A long helix that mixes exposed hydrophobic side chains with arginines and lysines poses a double problem for a binder, which has to cover the greasy surface without stranding the charges beside it. The site on this target, an ArsR family transcriptional regulator from Thermoprotei, consists of such a helix together with neighbouring loops and helical segments.

Target sequence: MSVVEERMRRLEEVLRLILDKLERIERLLLAVDAESAEVIKLASKFTLLLSLPASRALDLANRAVNIFRLHGGMDEVSKAIIEALVVKDEVTISELTRLVRLVRGSASRRIVTERIRRLEKMGLVITERRGNRVLVKLRV

Starting minibinder, 65 residues in two helices: MIRIIKTMEKLFKTIDRKLKKIDRLLEKAEKEKNKKKKRRTLREALRILREALRAIRKVIRAFFS

Structure prediction before any mutation:
Amino acid sequence: MSVVEERMRRLEEVLRLILDKLERIERLLLAVDAESAEVIKLASKFTLLLSLPASRALDLANRAVNIFRLHGGMDEVSKAIIEALVVKDEVTISELTRLVRLVRGSASRRIVTERIRRLEKMGLVITERRGNRVLVKLRV
Amino acid sequence: MIRIIKTMEKLFKTIDRKLKKIDRLLEKAEKEKNKKKKRRTLREALRILREALRAIRKVIRAFFS
């Protein structure tokens, strides 16, 4: 085993241990700090499903949860859109639909497009046409 | 190169210490009946986990830069 391979294996082990600790912290927090538990849950989702480094996932999850808190009453598709835009900054509607499917499990492009228009009316997202594509990004 | 490897070893040792502290805090929190103390202990564990994640990021940057 080369030095590089040994260091990679050790890094993978440490990352696995971190994910285990996040899960334990989330479980224990649910009863005493639900907002912090929600941040941990979302960060785990970002790490596992979107292949983000866990440190960045925690920061981005906190930003998304803060948006949800300030703009309550969002449905699950709208939340998934905000989650994707926090992570990707600026995406096409096609890529956004793919990300929402990955995070939520199912979504049609039609439903995603409808929710984007609703979020734009709320002042939370901006859409811009660039050539043949429509780009979506967070306004806030 | 040898300096980068030694820096990475220091970072791994720091990470290991922080992970052990997190384990102790989680064991304490599991036994804690007072909700305010439990929340405080868990938030401390999360703070230390964030510190460990920053050290891991430094390892990744050194390794892949």

Every structure here is predicted and every outcome is inferred from those predictions; nothing has been measured. Each mutant is built on the current lead, initially the starting design.

Phe63Leu shrinks a residue near the end of the binder's second helix, where the ring lies against target Val4, Arg7 and Met8. Predicted binding strength seems about level with the current lead. Leucine only grazes target Arg7, Met8 and Leu11, and binder Phe12 loses touch with target Val14, so close packing at this tip appears to matter little. The edit is not kept.

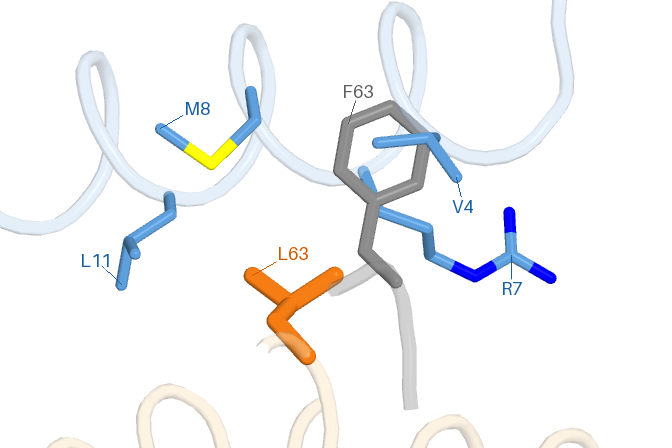
Phe63Leu beside target Val4, Arg7, Met8 and Leu11, with the old side chain gray, the new one orange and target residues blue. Here and below, any dashes link polar atoms that lie close in one sampled model; the text counts only contacts that most of the models share.

Leu53Gly/Arg57Glu alters two positions a turn apart on the second helix. Leu53 rests on target Ile18, Ala54 and Ser55, while Arg57 just brushes Ser55. Predicted binding to the target improves, and this mutant becomes the current lead. Gly53 makes no lasting contact, but Glu57 meets target Pro53, hydrogen-bonds to Ser55 and forms a salt bridge with Arg56. Relief of crowding and a better charge match are both plausible, and the paired edits cannot separate them.

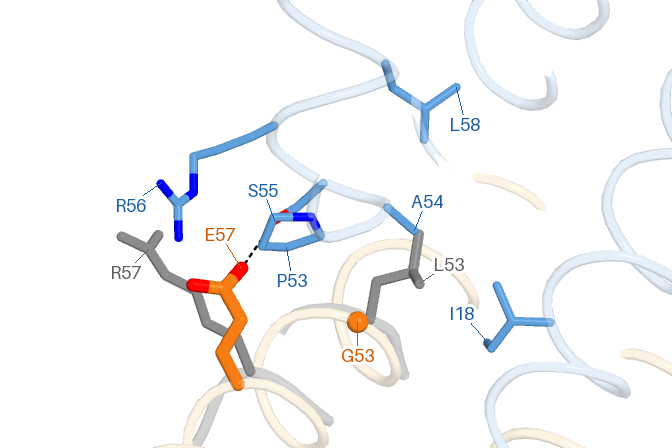
Leu53Gly/Arg57Glu near target Ile18, Pro53, Ala54, Ser55 and Arg56.

Leu49Lys replaces a leucine midway along the second helix that nestles among target Ile18, Lys21 and Leu22. Predicted affinity goes down sharply, and the edit is dropped. No reliable bound arrangement emerges, so there are no new contacts to read. The likely cost is burying a charge in a hydrophobic patch, next to a target lysine.

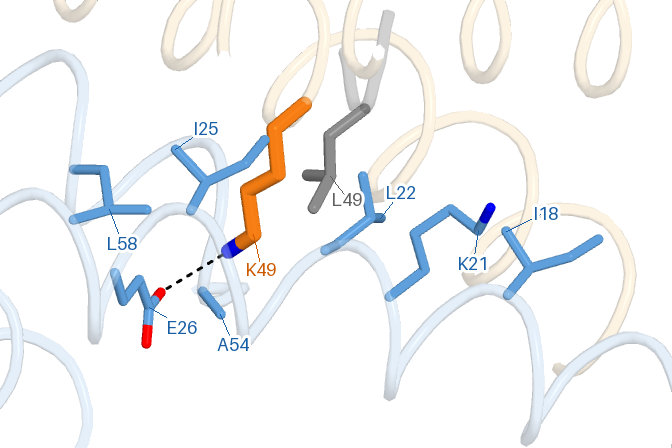
Leu49Lys among target Ile18, Lys21, Leu22 and Ile25.

Arg50Met changes the neighbouring binder residue, which lies along target Leu58 and pairs with Asp59. The mutant is predicted to underperform the current lead and is set aside. Methionine holds no steady contact with the target, suggesting that the charge pair is what anchors a long side chain here.

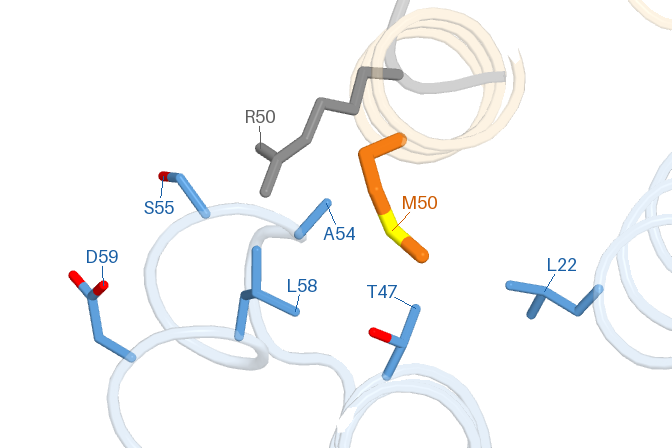
Arg50Met near target Ser55, Leu58 and Asp59.

Ile5Val/Phe12Val trims two residues on the first helix. Ile5 touches target Arg7, and Phe12 covers target Arg10, Leu11 and Val14. Modelled binding strength seems lower than for the current lead, so neither edit is kept. Val5 scarcely reaches target Val3 and Arg7, Val12 retains only Arg10, and binder Ile15 parts from target Val14. Lost hydrophobic coverage is a likely cause, though neither edit can be blamed alone.

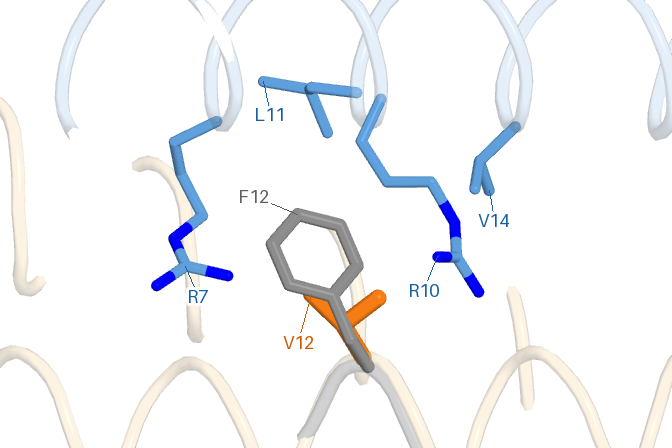
Phe12Val beside target Arg7, Arg10, Leu11 and Val14.

Leu42Ile moves the branch point of a second-helix side chain that sits against target Leu28 and Leu29. Predicted binding persists essentially unchanged, and the current lead stays. Isoleucine reaches both leucines, so this patch seems to accept either shape.

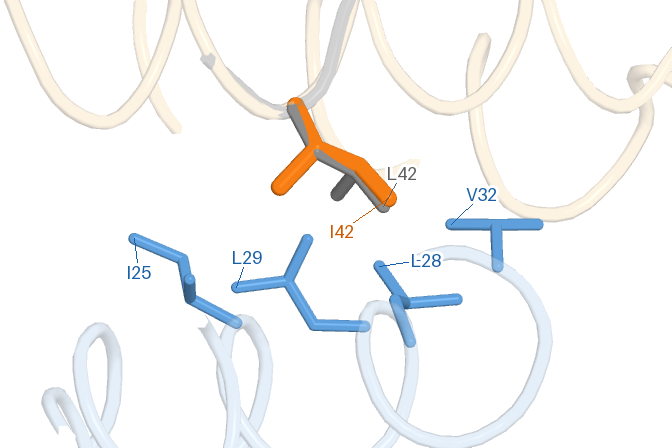
Leu42Ile beside target Ile25, Leu28, Leu29 and Val32.

Ile5Tyr puts an aromatic ring near the binder's N-terminus, where isoleucine leans on target Arg7. Predicted affinity stays about the same, and the edit is not adopted. Tyrosine leans on the same arginine, and its extra bulk apparently finds nothing more to cover.

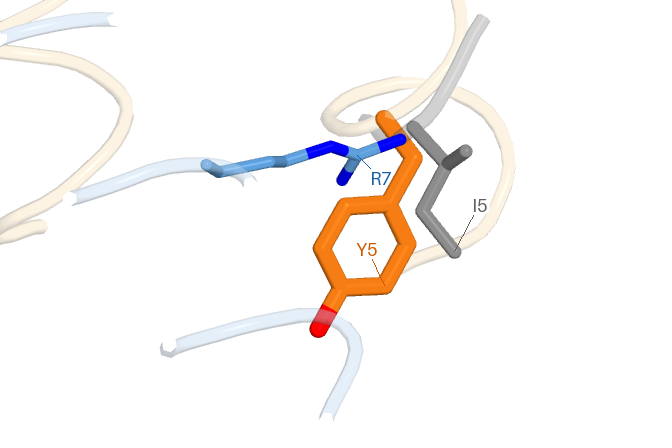
Ile5Tyr next to target Arg7.

Ile60Ala cuts back a residue late in the second helix that contacts target Leu11. The mutant roughly matches the current lead in the predictions and does not replace it. Alanine hardly reaches Leu11, which implies that this contact contributes little.

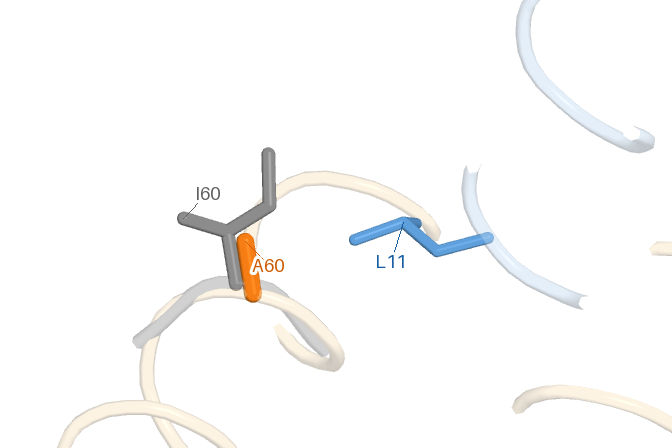
Ile60Ala next to target Leu11.

Glu57Tyr exchanges the binder glutamate that engages target Pro53, Ser55 and Arg56. Computed binding strength seems lower than for the current lead, so glutamate stays. Tyrosine still rests on Pro53 but makes neither the hydrogen bond nor the salt bridge, suggesting that these polar contacts are useful in this design.

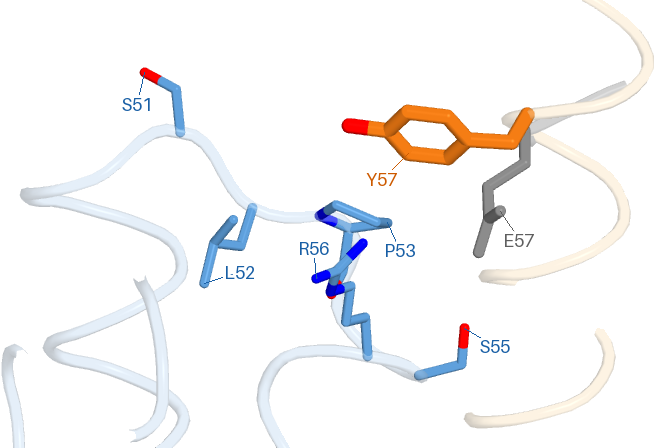
Glu57Tyr near target Pro53, Ser55 and Arg56.

Glu9Asn removes a charge from the first helix, where the glutamate now only skims target Arg7. Binding to the target is expected to remain comparable, and the edit is left behind. Asparagine hydrogen-bonds to Arg7, but an exposed bond competes with water and may bring little net gain.

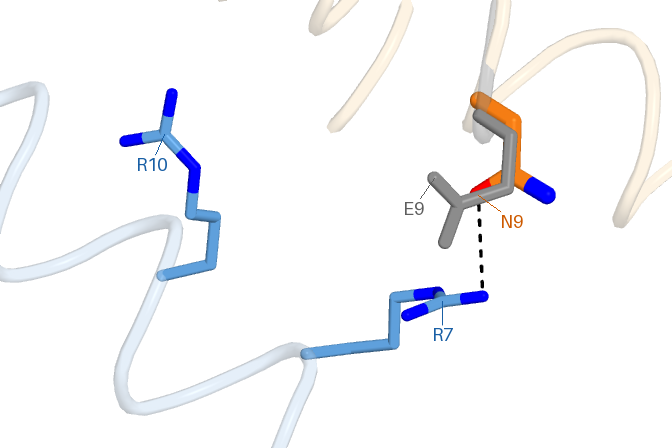
Glu9Asn near target Arg7 and Arg10.

Gly53Ser adds a small polar side chain where the binder's glycine has no stable partner. Predicted affinity goes up, making this mutant the current lead. Serine fits against target Ala54 and Ser55 and hydrogen-bonds to the backbone of both. Binder Arg54 takes over from Glu57 in bonding to target Ser55, and binder Leu19 gains contact with target Val14. Serine probably suits this spot because it is small enough to fit and can satisfy backbone groups at the start of a target helix.

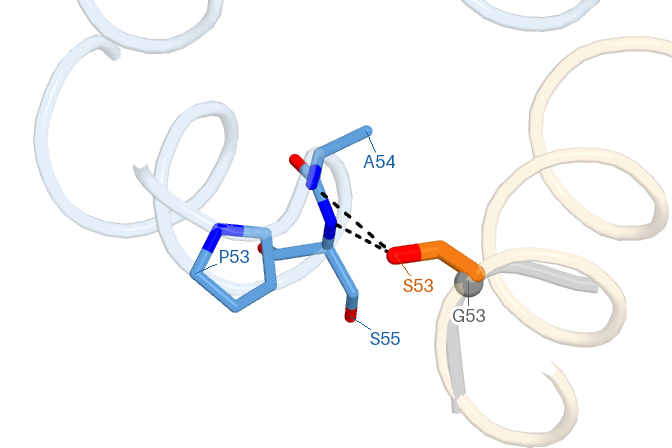
Gly53Ser beside target Pro53, Ala54 and Ser55.

Arg39Val/Leu46Met changes two second-helix residues. Arg39 touches target Val32 and Asp33 and hydrogen-bonds to the Val32 backbone, while Leu46 contacts target Ile40 and Leu58. The pair is predicted to perform much like the current lead, which is retained. Val39 keeps only the packing against Val32, and Met46 reaches target Ile25 and Ile40. Both sites seem tolerant, although a gain at one could mask a loss at the other.

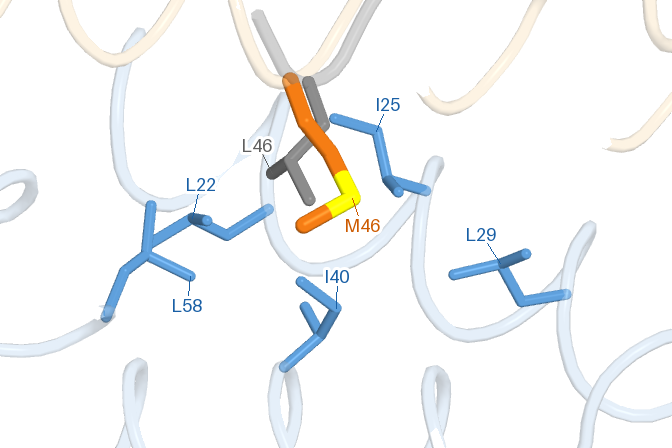
Leu46Met among target Leu22, Ile25, Leu29, Ile40 and Leu58.

Ile5Ala shortens a binder side chain that, in the current lead, makes only glancing contact with target Arg7. Predicted binding strength seems level, and isoleucine stays. Alanine's contact is just as faint, consistent with a position on the fringe of the interface.

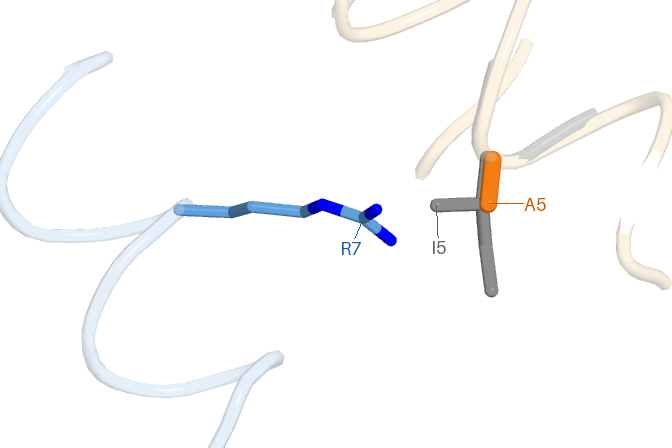
Ile5Ala next to target Arg7.

Asp16Arg/Ile22Glu alters charge at two first-helix positions. Asp16 forms a salt bridge with target Arg10, and Ile22 lies against target Lys21. Modelled binding deteriorates, and both edits are discarded. Arg16 now places a positive charge close to Arg10, while Glu22 touches Lys21 without forming a salt bridge. Trading attraction for repulsion is the likeliest explanation, but the edits are not tested separately.

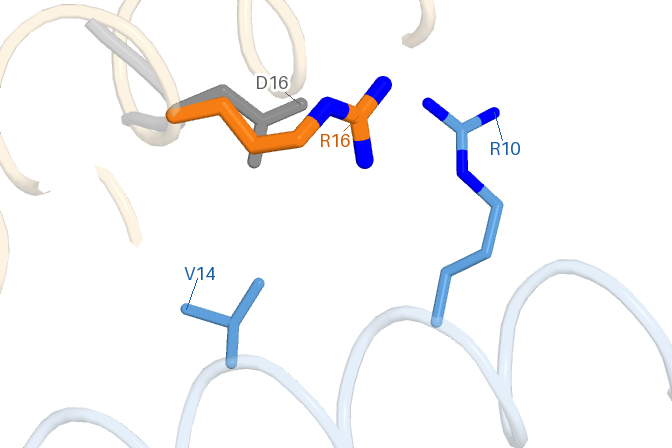
Asp16Arg near target Arg10 and Val14.

Phe12Met/Glu57Pro edits both helices. At this stage Phe12 contacts target Arg10 and Leu11, and Glu57 rests on target Pro53. Predicted affinity goes down, and the current lead stands. Methionine keeps only Arg10, proline has no consistent contact, and binder Leu19 and Ile56 both lose target Val14. Thinner packing at position 12 could be responsible, as could distortion of the helix by proline, which lacks a backbone NH.

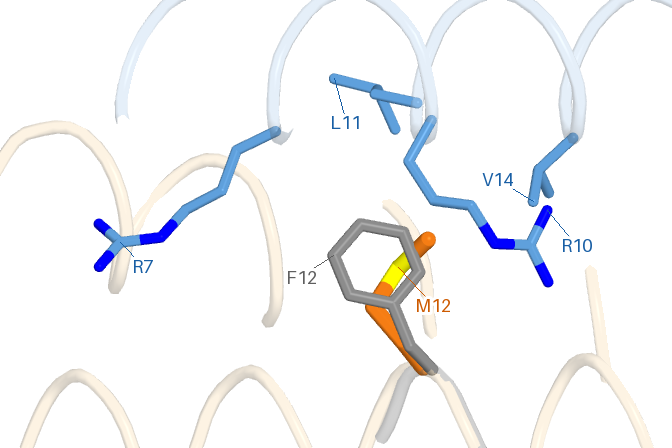
Phe12Met beside target Arg7, Arg10, Leu11 and Val14.

Arg50Glu reverses the charge of the binder arginine that spans target Leu58 and Asp59. In the predictions it underperforms the current lead, so arginine is retained. Glutamate still touches Leu58 but brings its carboxylate close to that of Asp59. Together with the methionine result, this points to the value of the salt bridge.

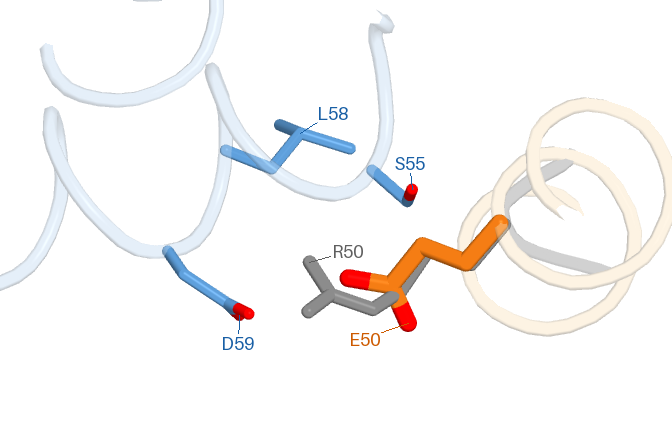
Arg50Glu near target Ser55, Leu58 and Asp59.

Phe63Tyr adds a hydroxyl to the binder ring that meets target Val4, Arg7 and Met8. Computed binding strength seems level with the current lead, and the edit is not taken up. Tyrosine keeps Val4 and Met8 but loses Arg7, again suggesting a forgiving position.

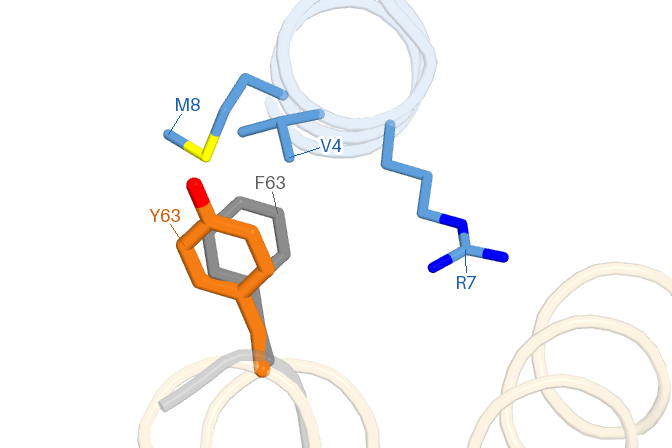
Phe63Tyr beside target Val4, Arg7 and Met8.

The best design overall carries Leu53Ser/Arg57Glu relative to the start, and it is predicted to bind far better than the starting design.

Final sequence: MIRIIKTMEKLFKTIDRKLKKIDRLLEKAEKEKNKKKKRRTLREALRILREASRAIEKVIRAFFS

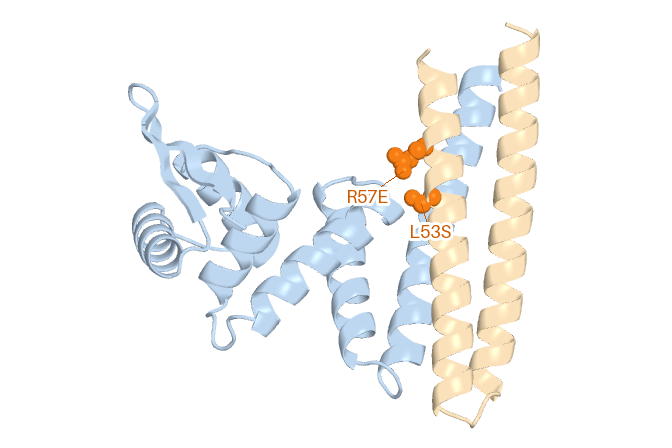
The final complex, with the target pale blue, the binder pale orange and the side chains changed by Leu53Ser/Arg57Glu as orange spheres.

Against this target, the predictions favor a hydrophobic stripe along the long target helix, bordered by complementary charges. Binder Leu49 sits at its centre against target Ile18 and Leu22, and a lysine there is the most damaging edit tried. A large ring at binder position 12 also appears preferable, although that evidence comes only from paired edits. Along the borders, the predictions favor arginine at position 50 facing target Asp59 and, less certainly, aspartate at 16 facing target Arg10. Opposite target Pro53 to Arg56, they favor a small hydrogen-bonding serine at binder position 53 and glutamate at 57.

Binder positions 5, 9, 42, 60 and 63 tolerate the single edits tried, and 39 and 46 tolerate a joint change. The predictions argue against putting charge into the hydrophobic centre, removing or reversing the border charges at 50 and probably 16, and placing tyrosine, or probably proline, at 57.